# A nanobody against a DUF6894 domain-containing protein

The target was a DUF6894 domain-containing protein from Alphaproteobacteria.

Target sequence: MPKYFIDVAEGTHFIEDEVGTILPDRESGRQVALQSLSDMIKEDLPTGENQTFIATVRDEQGEESYCAKITLSARSSTPLA

Starting nanobody, numbered sequentially along the chain: DVQLQESGGGSVQAGGSLTLSCTASGLTTSRHFMGWYRQAPGKERELIATILFRSIPMYKDSVQGRFIITRDNTGDNTKSTVTLQMNRLKPEDTAVYYCNTRVLRTGEQTWGQGTRVTVSS

The two are predicted to dock like this:
């Protein structure tokens, strides 16, 4: 079965998967990437006005097979004086 | 600061089992890796198992199928516990095992004090 590498990022910081995971196919890699994004947000609410989360799937050749990104764009209202 | 408290380890005969536990406290976010590295005598420290929150556990080939990492984030997001169940132990698994956390947003790592595991033939 092929091996896939799931890299993750929050904002400008990136963590490369050095170990990889054996998965049956590319669809399984896609599902793992999306589940990783869901887990990253579900347990800890984003607190900034602009935040990005990225999960990237690489194959054994180092080629990206899937990339998913979640972006929060928010703003605070100005308090009335 | 993140604080790590490790437990478990010791001596066991080949074919036996041991369980390591690690609790991280003082976390400022739930978005972090927790995992286990090991360092055998004369070898470099190597990552053997890791998990990002509830994502699929990842294992070094040499331990896959024998070691099981599980993670429990009960209560609040400032505390997390991981357990490494080590089965069918071999003399080659003899090493000091280190718990590690890595915060996703900053890349900052925290290391445990190390837990000695000895597997005799």
């Amino acid at each position: 079965m092929p091996k896939y590498f799931i890299d993750v990022a929050e904002g400008t910081h990136f963590i490369e998967d050095e170990v990889g995971t054996i998965l049956p196919d590319r669809e399984s890699g896609r599902q793992v990437a999306l589940q990783s994004l869901s887990d990253m947000i579900k347990e800890d609410l984003p607190t900034g006005e602009n935040q990005t989360f990225i999960a990237t799937v690489r194959d054994e050749q180092g080629e990206e097979s899937y990339c998913a990104k979640i972006t929060l764009s928010a703003r605070s209202s100005t308090p009335l004086a | 600061d993140v604080q790590l408290q490790e437990s478990g380890g010791g001596s066991v005969q080949a074919g036996g089992s041991l369980t390591l536990s690690c609790t991280a406290s003082g976390l400022t976010t739930s978005r972090h890796f927790m995992g286990w590295y090991r360092q055998a005598p004369g070898k470099e420290r190597e990552l053997i198992a890791t998990i990002l929150f509830r994502s699929i556990p990842m294992y070094k080939d040499s331990v896959q199928g024998r070691f099981i990492i599980t993670r429990d984030n009960t209560g609040d997001n400032t505390k997390s516990t991981v357990t490494l169940q080590m089965n069918r132990l071999k003399p080659e698994d003899t090493a000091v095992y280190y718990c590690n956390t890595r915060v996703l947003r900053t890349g900052e790592q925290t290391w445990g004090q190390g837990t000695r595991v000895t597997v005799s033939s």

All structures and binding outcomes described here came from a prediction model rather than from measurement.

## CDR1, CDR2 and the target's helix

The first variant combined p.Thr29Val in CDR1, p.Ile56Leu in CDR2 and p.Gly107Val in CDR3. In the starting design, which served as parent, Thr29 hydrogen-bonded to target Asp44, Ile56 rested on target Val32, and the Gly107 backbone bonded to target His13. The calculation strongly disfavored the variant and could not place it reliably. Valine lacks threonine's hydroxyl and restricts the backbone more than glycine, so either change could have contributed.

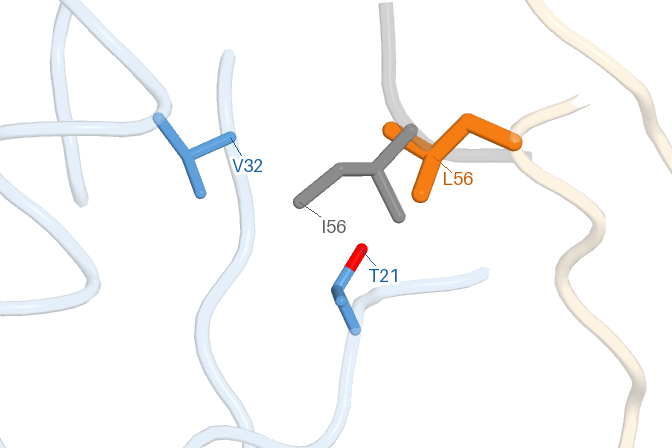
The p.Ile56Leu site near target Thr21 and Val32, with the old side chain gray, the new one orange and target residues blue. Each close-up shows one of several predicted models, with close polar atoms joined by dashes; the discussion ignores those that don't recur across predictions.

Next came p.Ser30Glu with p.Ser55Asp. Binder Ser30 lay against target Glu43 and made a backbone hydrogen bond to Asp44, while Ser55 in CDR2 bonded to target Ser36 and Asp39. The pair was expected to reduce affinity sharply. No dependable pose emerged, plausibly because two new carboxylates faced an already acidic surface.

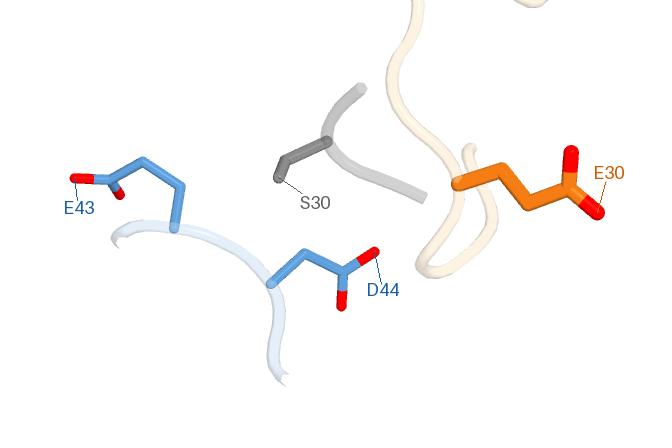
The p.Ser30Glu mutation near target Glu43 and Asp44, with the variant laid onto the parent's pose.

On its own, p.Ile56Tyr put an aromatic ring where isoleucine had touched target Val32. The modelled interaction was about as strong as before, and the parent stayed. Tyrosine also reached target Gln35 and Ser36, but binder Leu52 lost target Val8 and binder Arg54 lost its packing with Glu43, so gains and losses may have cancelled.

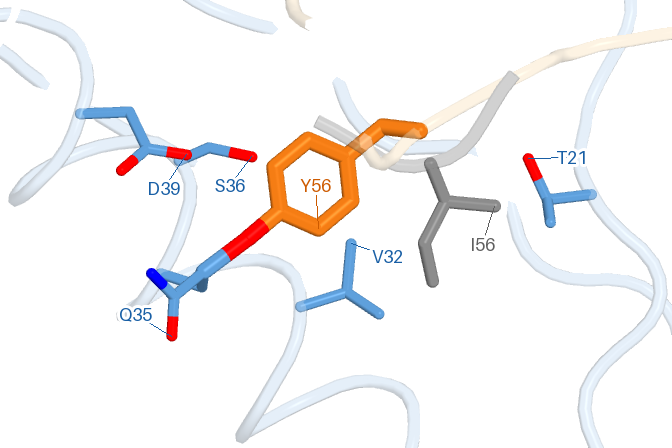
The p.Ile56Tyr mutation with target Thr21, Val32, Gln35, Ser36 and Asp39.

## CDR3 and the target's strands

The mutation p.Arg105Tyr replaced a CDR3 arginine that lay along target Glu10 and bonded to it through the backbone. The result was far inferior by the score, with no trustworthy pose. Here one mutation was responsible, suggesting that a flexible, positive side chain suited this glutamate better than a neutral ring.

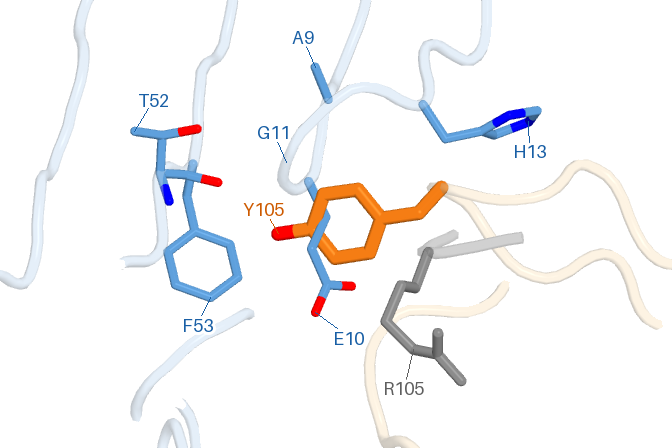
The p.Arg105Tyr mutation near target Glu10, His13 and Phe53, with the variant overlaid on the parent's pose.

Another variant paired p.Thr29Ala with p.Leu104Gln. Thr29 supplied the hydrogen bond to target Asp44, and Leu104 sat among target Val8, Ala9, Glu10, Ile15 and Met40. This was expected to be a much weaker binder, and its position on the target was uncertain. Losing the hydroxyl and putting an amide into a largely hydrophobic patch were both plausible costs.

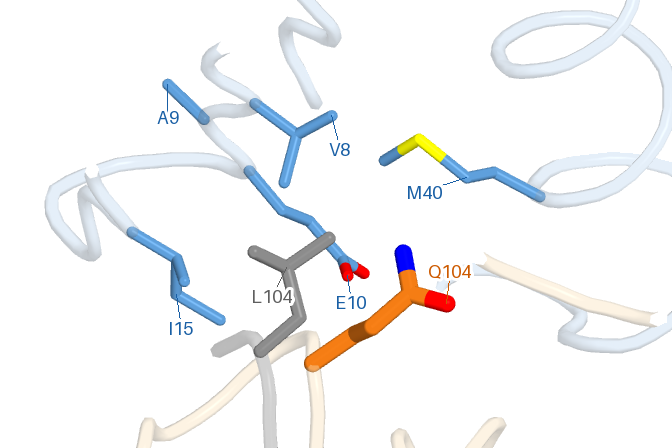
The p.Leu104Gln mutation among target Val8, Ala9, Glu10, Ile15 and Met40.

All three loops changed with p.Ser30Val, p.Ile56Phe and p.Leu104Val, at positions that had touched target Glu43 and Asp44, Val32, and the patch around Val8, respectively. The modelled interaction got much stronger, and this variant became the parent. Val30 kept the backbone bond and added packing against Asp44, and Phe56 stayed on Val32. Val104 retained target Val8, Ala9 and Ile15, gave up Glu10 and Met40, and gained a backbone bond to His13. Binder framework residue Asn77 bonded to the Glu43 backbone, although Arg54 lost its packing there. A snugger overall fit seemed likely, but no mutation could be credited individually.

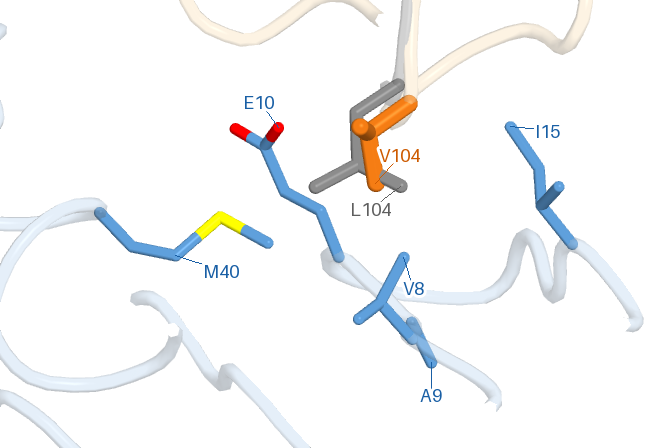
The p.Leu104Val mutation beside target Val8, Ala9, Glu10, Ile15 and Met40.

Two reversions, p.Phe56Ile and p.Val104Leu, were then combined with p.Arg105Ser. Phe56 touched target Val32, Val104 occupied the hydrophobic patch, and Arg105 now formed a salt bridge with target Glu10. Predicted affinity fell steeply. Ile56 still met Val32, but Leu104 lacked the His13 bond and Ser105 touched Glu10 without pairing charges. These losses may have outweighed gains elsewhere, including a salt bridge from binder Arg31 to target Asp44.

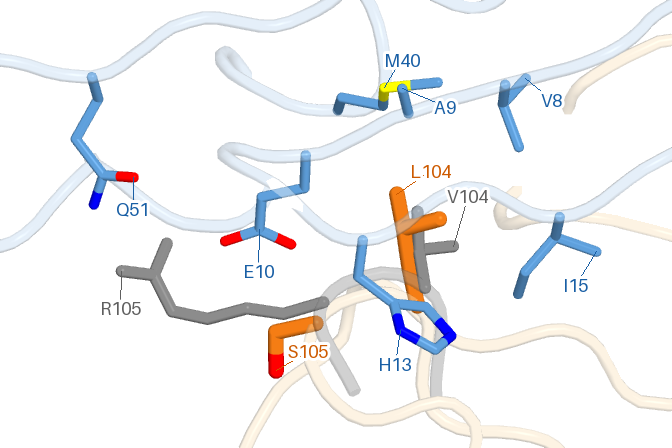
The p.Val104Leu and p.Arg105Ser mutations with target Val8, Glu10, His13, Ile15 and Met40.

## Around target Asp39, Val19 and Ile15

In CDR2, p.Ser55Tyr replaced the serine that hydrogen-bonded to target Asp39. The calculation disfavored it heavily and found no convincing pose. A rigid ring may have been unable to fit against the helix while keeping a donor within reach of the aspartate.

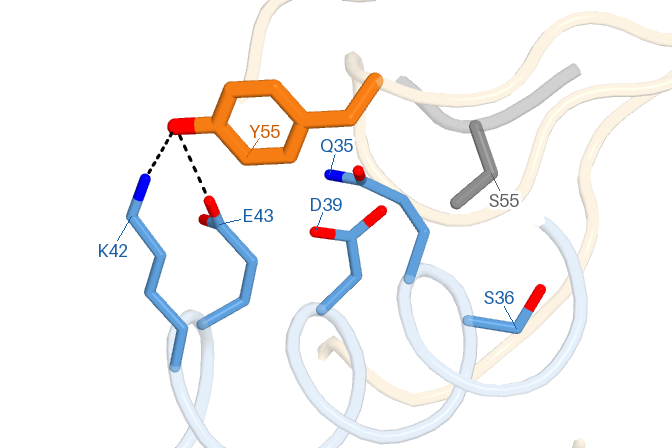
The p.Ser55Tyr mutation near target Gln35, Ser36, Asp39, Lys42 and Glu43.

The combination of p.Arg54His, p.Ser55Ala and p.Arg105Gln altered the binder's salt bridges to target Glu43 and Glu10 and its hydrogen bond to Asp39. It was expected to weaken binding greatly, and the complex could not be modelled with confidence. Stripping positive charge and a hydroxyl from this acidic face was the likely problem.

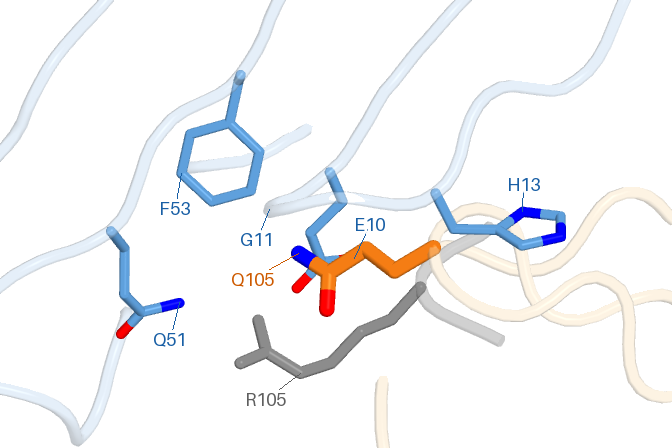
The p.Arg105Gln mutation near target Glu10, His13 and Gln51, with the variant superposed on the parent's pose.

With p.Thr29Ser, p.Met58Ile and p.Gly107Ser, the changes fell on the hydrogen bond to target Asp44, a CDR2 methionine resting on target Val19, and a glycine that now only grazed target His13. By the score, the variant was far inferior. It had no reliable pose, and since serine preserves the hydroxyl at 29, the parent's contacts offered no clear explanation.

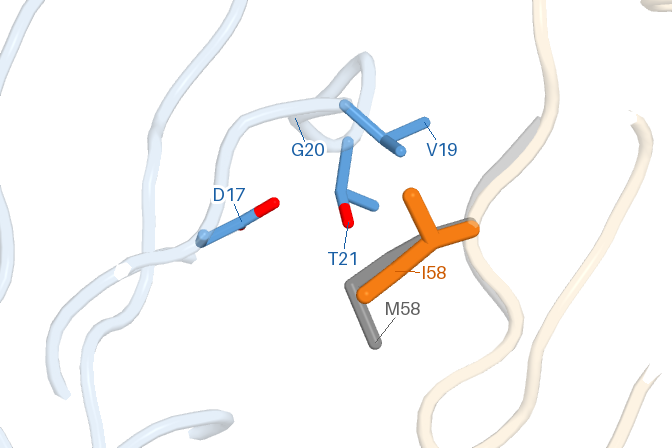
The p.Met58Ile mutation near target Asp17, Val19, Gly20 and Thr21, with the variant laid onto the parent's pose.

The single mutation p.Arg102Lys changed a CDR3 residue that leaned on target Ile15. Expected affinity was essentially unchanged, and the parent was retained. Lysine made the same contact, suggesting that the aliphatic stem the two residues share was sufficient.

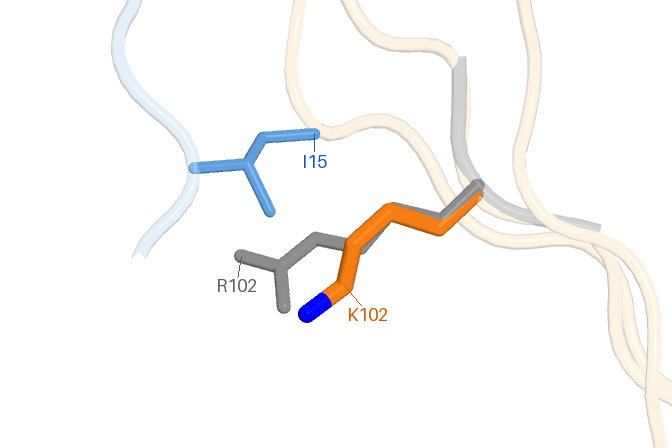
The p.Arg102Lys mutation beside target Ile15.

Back in CDR2, p.Phe53Val shrank a side chain lying across target Asp39, Met40 and Glu43. The calculation favored this variant, which became the new parent. Valine kept those partners, while binder Arg54 regained its packing with Glu43 and Ser55 gained a backbone bond to Asp39. The smaller residue probably let the loop settle more closely onto the helix.

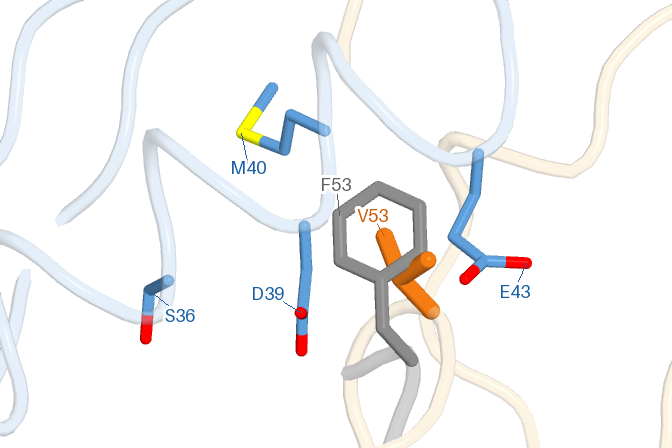
The p.Phe53Val mutation against target Ser36, Asp39, Met40 and Glu43.

## The hydrophobic contacts and target His13

The next variant carried p.Phe33Pro, p.Met58Phe and p.Thr106Arg. Phe33 in CDR1 covered target Val8 and Ile15, Met58 touched target Val19, and the Thr106 backbone in CDR3 bonded to target His13. A much weaker binder was predicted, without a credible pose. Proline was a natural suspect, since it removes both the aromatic ring and a backbone NH, but its effect was not isolated.

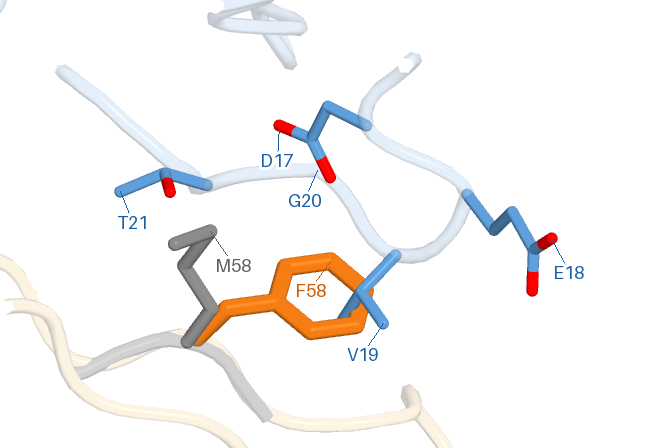
The p.Met58Phe mutation near target Asp17, Glu18, Val19 and Thr21, with the variant overlaid on the parent's pose.

The mutations p.Phe56Leu, p.Arg105Lys and p.Thr106Ile came together. Phe56 was touching target Val32 and Gln35, Arg105 lay along target Glu10, and Thr106 held the His13 bond. The modelled interaction got much weaker. Leu56 met target Ile6 and Val32, and the backbone of Lys105 took over the His13 bond as Ile106 all but lost contact. Binder Arg31 and Ser55 lost hydrogen bonds to target Met40 and Asp39, and Val104 lost Glu10, hinting at a small shift across the interface.

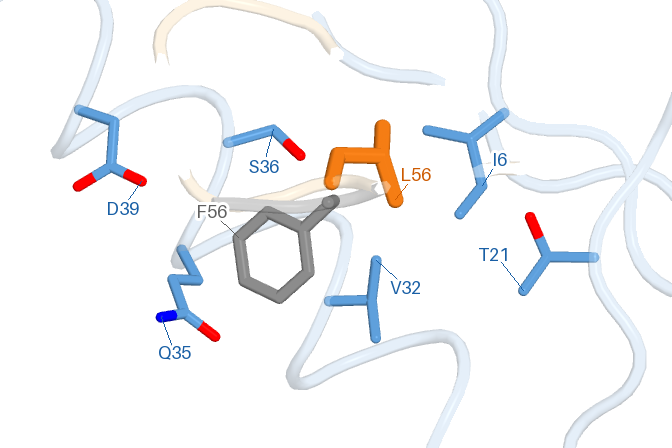
The p.Phe56Leu mutation with target Ile6, Thr21, Val32, Gln35 and Asp39.

Slightly larger side chains were introduced by p.Phe56Tyr, p.Val103Ile and p.Val104Ile. Phe56 had the same partners, Val103 brushed target Ile15, and Val104 by now reached target Val8, Ala9, Glu10, Ile15 and Met40. This set was expected to reduce affinity. Both isoleucines kept their predecessors' contacts, and Tyr56 lay against target Ile6, Thr21 and Val32, with a hydrogen bond to Thr21. The contacts did not account for the decline.

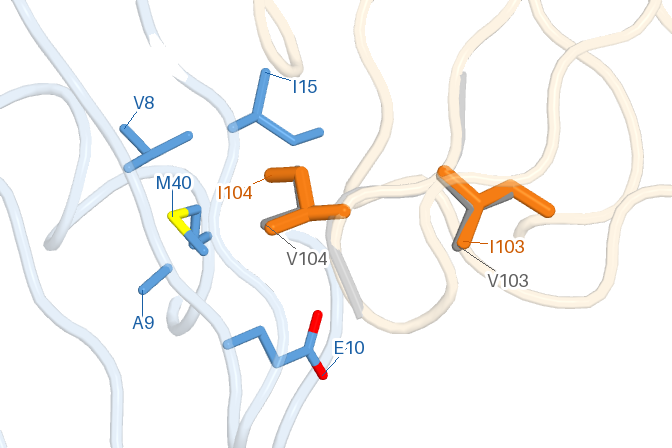
The p.Val104Ile and p.Val103Ile mutations near target Val8, Ala9, Glu10, Ile15 and Met40.

Alone, p.Thr106Ala trimmed the residue whose backbone bonded to target His13. The variant was inferior by the score. Alanine made only marginal contact, and the bond passed to binder Gly107. Threonine's branched side chain may have helped hold the loop in a preferable conformation.

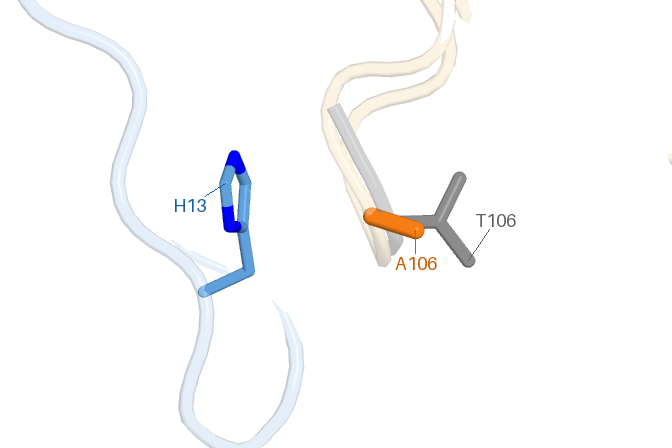
The p.Thr106Ala mutation beside target His13.

Next door, p.Gly107Tyr added a ring where glycine had scarcely met target His13. The calculation disfavored it. Tyrosine reached target Ile15, and binder Asn77 gained a bond to target Asp44, so the added contacts did not explain the result. The loop may have needed glycine's conformational freedom.

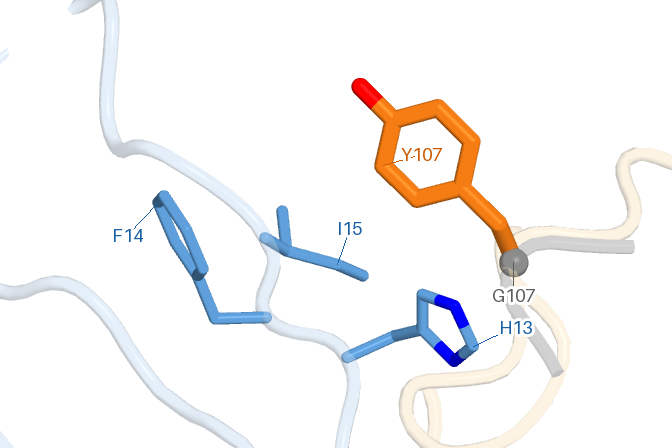
The p.Gly107Tyr mutation near target His13, Phe14 and Ile15.

## CDR2 and CDR3 on helix and strands

In CDR2, p.Ser55Arg was paired with p.Pro57Asp. Ser55 bonded to target Asp39 through both side chain and backbone, while Pro57 only skimmed target Thr21. The pair was expected to enhance affinity and was carried forward as the parent. Arg55 lay along target Gln35 and Asp39 and formed a salt bridge with the latter, Asp57 remained peripheral, and binder Phe56 picked up target Ile6. Unlike tyrosine, arginine could bend and offer a complementary charge. That was the likeliest explanation, although removing the proline may also have helped.

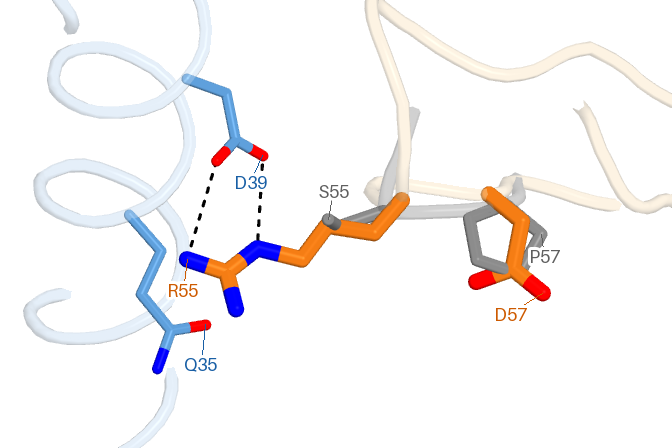
The p.Ser55Arg and p.Pro57Asp mutations with target Gln35 and Asp39.

A further variant combined p.Tyr59Trp, p.Arg102Leu and p.Val104Leu. Tyr59 in CDR2 lightly touched target Val19 and Gly20, Arg102 leaned on target Ile15, and Val104 filled its patch and bonded to target His13. The modelled interaction got weaker. Trp59 just reached Val19 and both leucines preserved the earlier contacts, leaving the cause unclear.

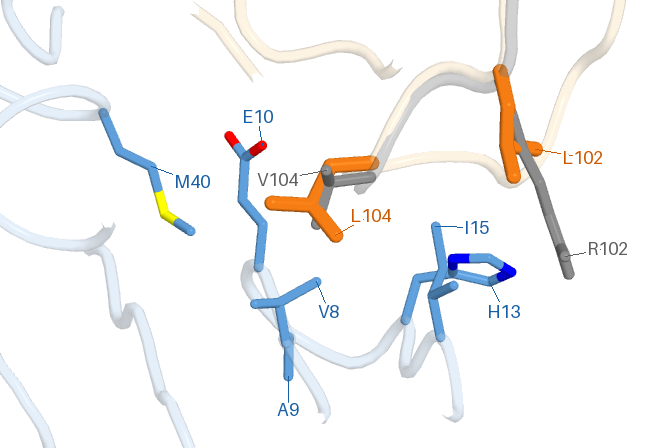
The p.Val104Leu and p.Arg102Leu mutations with target Val8, Glu10, His13, Ile15 and Met40.

## The whole interface

The best design carried p.Ser30Val, p.Phe53Val, p.Ser55Arg, p.Ile56Phe, p.Pro57Asp and p.Leu104Val. Its interface was predicted with confidence, and it was expected to be a much stronger binder than the starting nanobody.

Final sequence: DVQLQESGGGSVQAGGSLTLSCTASGLTTVRHFMGWYRQAPGKERELIATILVRRFDMYKDSVQGRFIITRDNTGDNTKSTVTLQMNRLKPEDTAVYYCNTRVVRTGEQTWGQGTRVTVSS

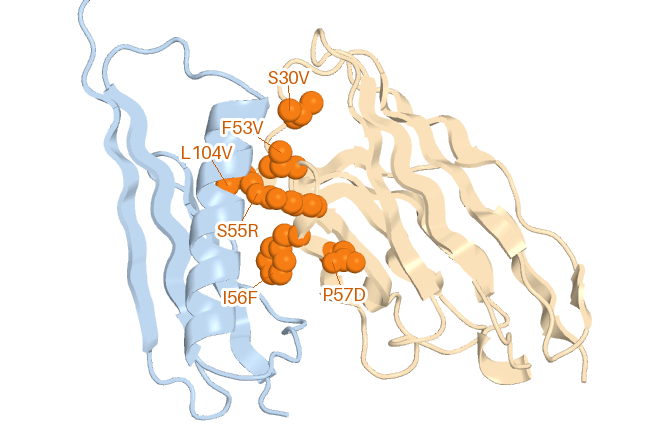
The final complex, with the target pale blue, the binder pale orange and side chains that differ from the start shown as orange spheres.

The predictions favored positive side chains facing the target's acids. Binder Arg31 and Arg105 paired with target Glu10, Arg54 with Glu43, and Arg55 with Asp39. Thr29 and the backbone of Val30 added hydrogen bonds to target Asp44, and framework Asp61 paired with target Lys3.

Alongside these charges, the calculation preferred compact hydrophobic residues, with valine at binder position 53 against the helix and at 104 among target Val8, Ile15 and Met40, though only the former was tested alone. Binder Phe33 and Leu52 also covered Val8, Phe56 met target Ile6, Thr21 and Val32, and Leu47 and Met58 met target Val19. Position 102 accepted arginine or lysine against target Ile15.

The clearest changes to avoid, each disfavored on its own, were tyrosine at binder positions 55, 105 or 107 and alanine at 106. Evidence from combined mutations also argued, less firmly, against acidic residues at 30 and 55, a polar or larger residue at 104, and replacing Thr29. Extra contacts alone were a poor guide to what the predictions favored.